A binder for this site on the DUF3828 domain-containing protein of Capnocytophaga canimorsus faces a mixed surface: loops with exposed backbone and amide groups, a cluster of aromatic rings, and a helix that sets opposite charges beside nonpolar side chains.

Target sequence: MMLIGCKQQPKNQQVVNATSQSSLNEIPNDSVALQNLIREVYHWESTHRSQGDFIPAQIAQDESFFHNLDMANHEKKSNEIARSGFFTTDFVNLYDKLGLLIDHYLTERIFIWESGNQPPFSNGANVWCNCQDTPSEDFYKNIVIKNIVITDDVAHFSWSWNANANWDDFSYQVEAQKENGTWKIVSLQGFEELEERLQAMALK

Starting minibinder, 81 residues: MSFPKEKLEELVEEYKDSIGIVIEEVAVPPGSDDEDPGIRAIVLLFKEVDGYLRTRTESFPVRNEEEIEEIVEFVEEFLEE

Computed backbone of the complex, before any changes:
């Protein structure tokens, strides 16, 4: 007996001409599917952004330093990422690990986070986009992908804004994996860089 | 105008034995309130002080040598604290 998860999906009519170069490794339908995936991910992110990523637990009004992460919020956000269907188990595991690691660093006082200051693990940019300001809620509509390399069921590509001169070199690296005919996110550059920062900070 | 990755990697190599230093490429997106949207370097510095890491982070444009020299000044100031 074959189990068929039948979802009626309208065909995406927006074939993006933003694939800037022909690649011998590129498969035409996969290019469209990856473009649609990344735009859907960032649409989903924009509607879940207010929950926050790696936010600290509240402290008393007479305290100046955060003691730990809000782990209830972290578990809720991790579950929403898992339930979205856009991400592989490997991505969800990394997201969860990052929160656990930040919580550990705060509780063991490896680093100090004063209320009102940027988090000590932050580069000052939004981890989802490596951008210093929160993009508009509809920025996902303008994302273009490029430099697509597909080997078996693994894709490496970057995305950028469809923007003018000062951004043409901007790229945000993505790894995706095809599971049962559906592409899912394996890694996003900002989260990989956060892991690397936390590892570098393990000095004590 | 491209991000000067190799030059910034050389800067990291110069200081990595003296201080925790991470430099990452970020952007000010289109439609930002900043007058100069574009590519920036985020410089994150950290060192152990009194049993914990003290951190400092600043954003720098990196369009020319003068702007990259501001990163050097930022690093040297933190080293001397």

All structures and outcomes here are computed predictions, untested by experiment. Residues numbered above 100 belong to the target, and the rest to the binder unless stated otherwise.

The binder presents three strands, with backbone hydrogen bonds from A27 to target N130 and Q132, and from L53 to target I110. Each mutant is made from and compared with the reference, the best design so far.

The first mutant, E to R at position 24, ranks worse. On the first strand, E24 forms a salt bridge with R197 and a hydrogen bond to N123, despite lying near the like-charged E193. Arginine pairs with E193 but gives up both original partners, apparently a poor exchange.

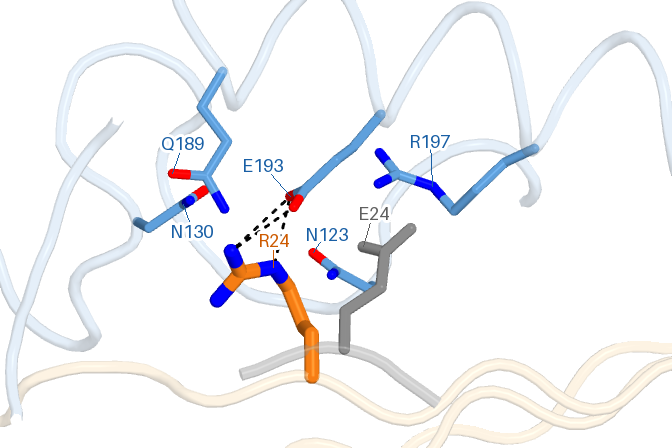
E to R at position 24, with the old side chain gray, the new one orange, and target residues including N123, E193 and R197 blue. Throughout, dashed lines are the polar contacts of just the one model drawn; the text follows the consensus of the predictions, so the two can differ.

Swapping G to L at position 51 brings a predicted loss. Either residue only grazes R109, so the contacts offer no explanation. This binder loop may need the backbone freedom of glycine.

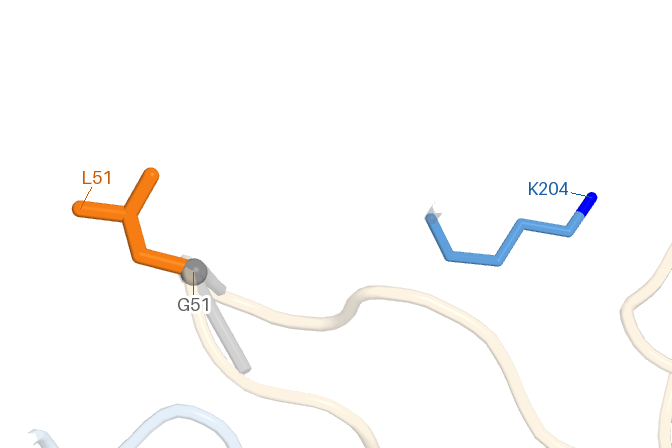
G to L at position 51, with target K204.

Together, E to K at position 24 and I to S at position 39 rank far worse. Lysine, like arginine, trades R197 for E193, and also reaches the target's M1 and M2. On the second strand, serine loses isoleucine's contact with F170, and the binder as a whole shifts. Either swap could contribute.

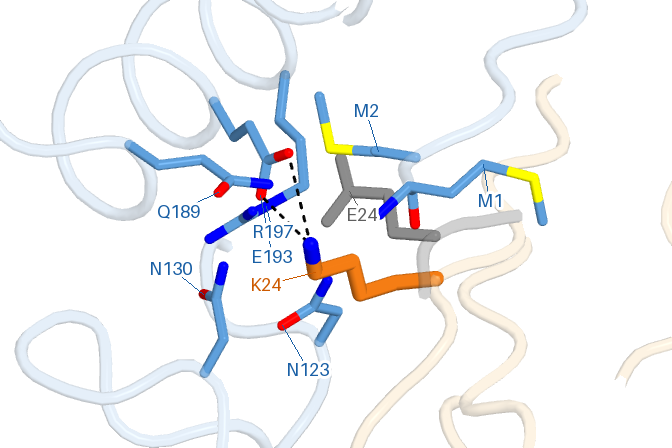
E to K at position 24, with target M1, M2, N123, E193 and R197.

Combining V to E at position 22 with V to G at position 26 is predicted to impair binding severely. V22 rests against R197, which glutamate scarcely reaches despite its complementary charge. Glycine removes the side chain that lies against A125, N130 and Q132. Thinner packing along the first strand is the likely cost.

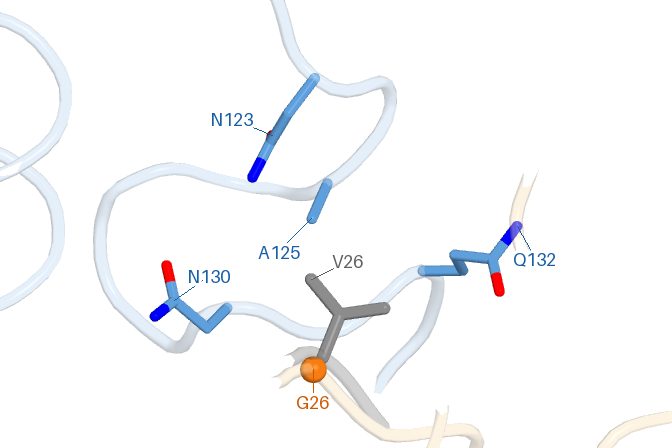
V to G at position 26, with target A125, N130 and Q132.

The swap of L to M at position 53 is predicted to be harmful. This third-strand residue keeps its backbone bond to I110 and its contact with F111 but loses M201, suggesting that branched leucine fits the space better.

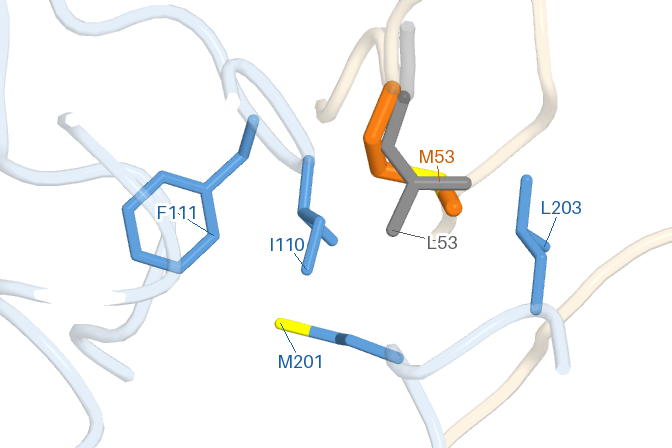
L to M at position 53, with target I110, F111 and M201.

A mutant with D to G at position 33 and G to A at position 51 ranks worse. Position 33 has no stable target contact either way, and alanine still only brushes R109. Elsewhere, Y52 gains R109 while P30 loses W161. Altered loop conformations could be responsible, though the two swaps cannot be separated.

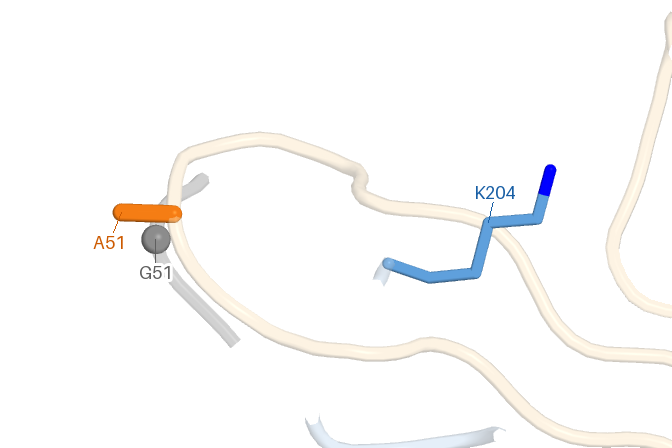
G to A at position 51, with target K204.

Changing V to F at position 22 gives a predicted gain. Where valine meets only R197, the ring extends across E196, R197 and A200, probably covering the nonpolar parts of these helix side chains. I39 also gains D169, while P37 loses W167 and L44 loses M201. This mutant becomes the reference.

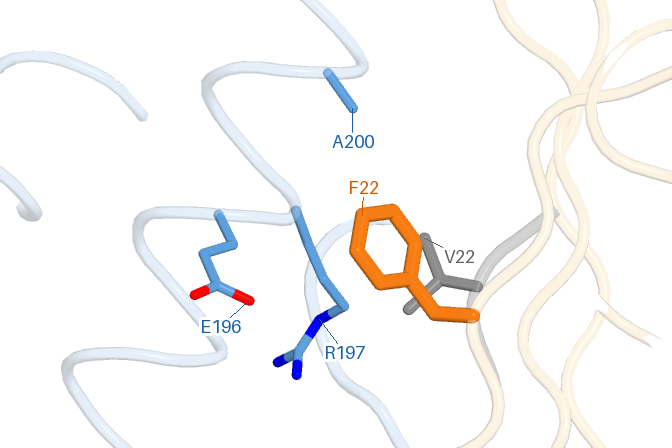
V to F at position 22, with target E196, R197 and A200.

With F to N at position 3, the design ranks worse. The backbone of F3 forms a hydrogen bond to D169, whereas asparagine makes no lasting contact, and I39 also loses W167. The ring may act indirectly, by holding its loop in place.

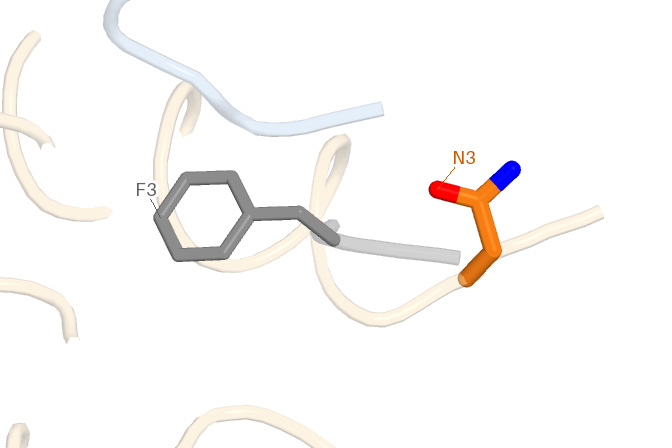
F to N at position 3, with the old binder laid onto the new pose and no target residue close enough to draw.

Pairing I to F at position 39 with L to Y at position 53 produces a large predicted loss. F39 keeps D169 and F170 but loses W167. Y53 leaves F111 and forms hydrogen bonds to the backbone of M201 and K204. These new bonds apparently fail to compensate for disturbed packing at one or both positions.

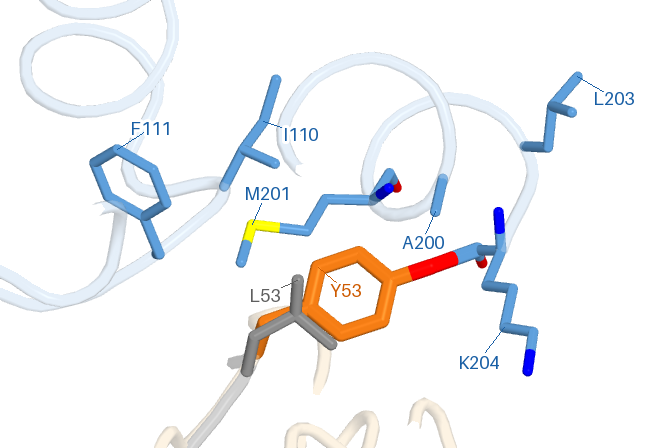
L to Y at position 53, with target I110, F111, M201 and K204.

The double swap of F to N at position 22 and V to N at position 26 ranks far worse. No reliable pose emerges, so new contacts cannot be assigned. Polar amides plausibly substitute poorly for the ring on the target helix and the valine against A125, N130 and Q132.

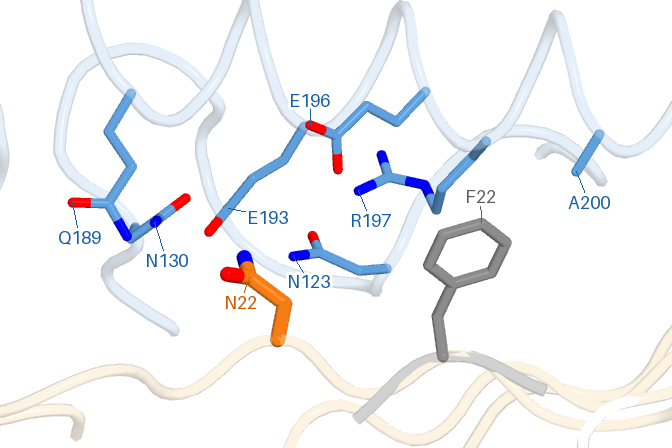
F to N at position 22, laid onto the earlier design's pose, with target E196, R197 and A200.

Exchanging I to P at position 39 is predicted to impair binding. Contacts with W167, D169 and F170 disappear, and A27 and P30 also lose W167. Proline lacks a backbone amide hydrogen and may distort the strand as well as shorten its reach.

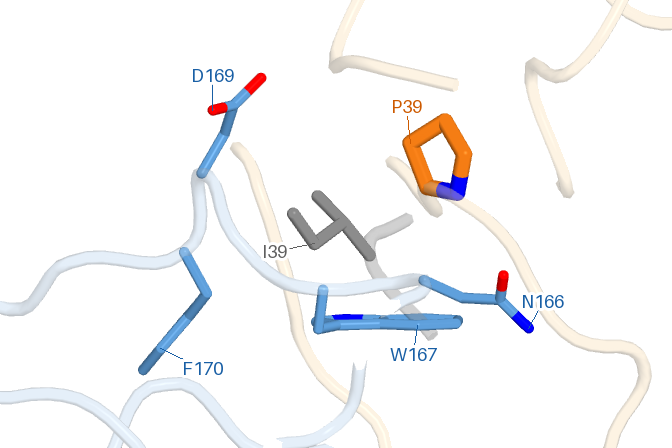
I to P at position 39, with target W167, D169 and F170.

A mutant carrying I to S at position 42 and T to V at position 55 ranks better. Serine keeps isoleucine's contact with N123 and adds a hydrogen bond to its backbone. Valine, with a methyl in place of threonine's hydroxyl, retains P120 and gains M201. Both seem well matched to their surroundings, but neither can take sole credit. Both enter the reference alongside F22.

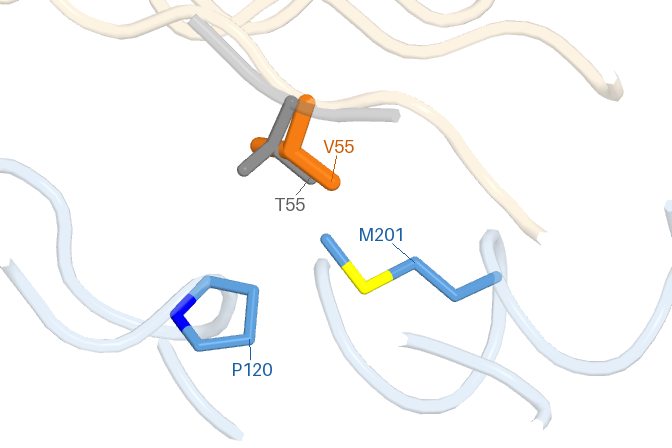
T to V at position 55, with target P120 and M201.

The swap of I to L at position 39 is predicted to be harmless, ranking about the same. Leucine also touches W167, D169 and F170, suggesting that either aliphatic shape serves. The reference keeps isoleucine.

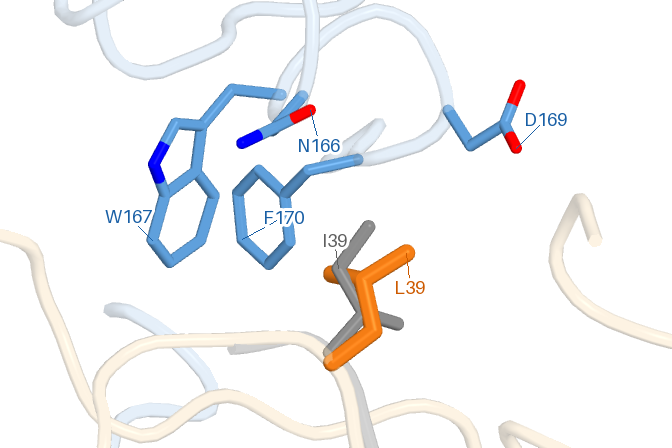
I to L at position 39, with target W167, D169 and F170.

For S to F at position 42, the predicted loss is large. The ring contacts N123 and G124 but cannot make serine's hydrogen bond. E25, V26 and P29 lose contacts too, so its bulk may disturb the neighboring strand and loop.

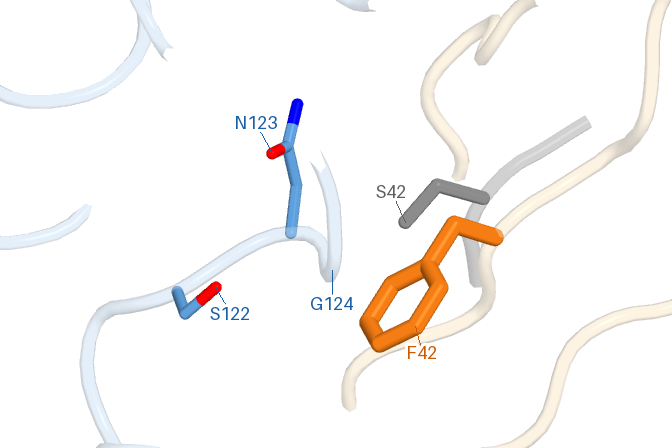
S to F at position 42, with target S122, N123 and G124.

Introducing E to N at position 24 with P to W at position 29 ranks worse. Asparagine forms a hydrogen bond to E193 but abandons N123 and R197. Tryptophan keeps D133 and reaches W167, giving up proline's contacts with C131, P135 and W161. Either loss might explain the result.

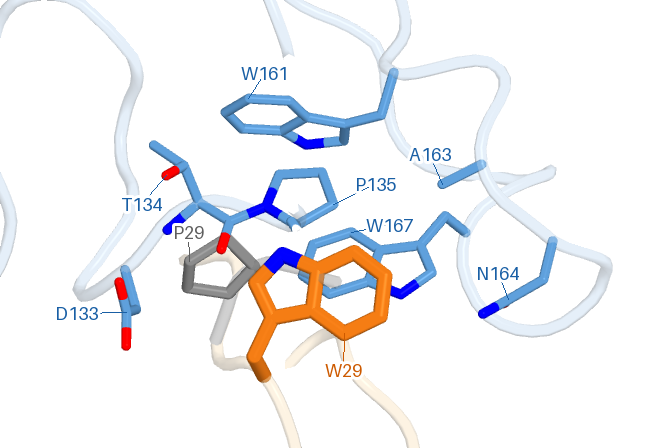
P to W at position 29, with target D133, P135, W161 and W167.

The best design carries V to F at position 22, I to S at position 42 and T to V at position 55. It ranks far better than the start, and its interface is predicted with confidence.

Final sequence: MSFPKEKLEELVEEYKDSIGIFIEEVAVPPGSDDEDPGIRASVLLFKEVDGYLRVRTESFPVRNEEEIEEIVEFVEEFLEE

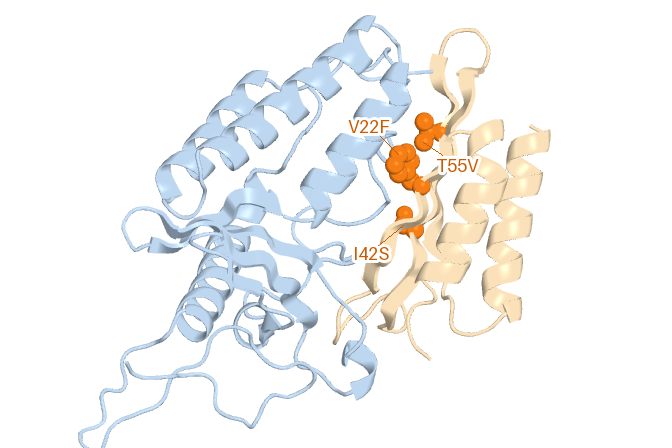
The final complex, with the target pale blue, the binder pale orange and the side chains that differ from the start as orange spheres.

The predictions favor a binder anchored by backbone hydrogen bonds at A27 and L53, with nonpolar side chains fitted around them: an aromatic ring at position 22 against the target helix, isoleucine or leucine at 39 against W167 and F170, and leucine at 53 near M201. Valines at 26 and 55 and proline at 29 also appear suitable, although the evidence comes only from paired swaps.

Among polar residues, they favor glutamate at 24 for R197 and N123, and a small hydrogen-bonding side chain at 42 for the N123 backbone. G51 and F3 appear best retained. The predictions argue against positive charge at 24, an aromatic ring at 42, proline at 39, and stripping the nonpolar side chains from 22 and 26 together.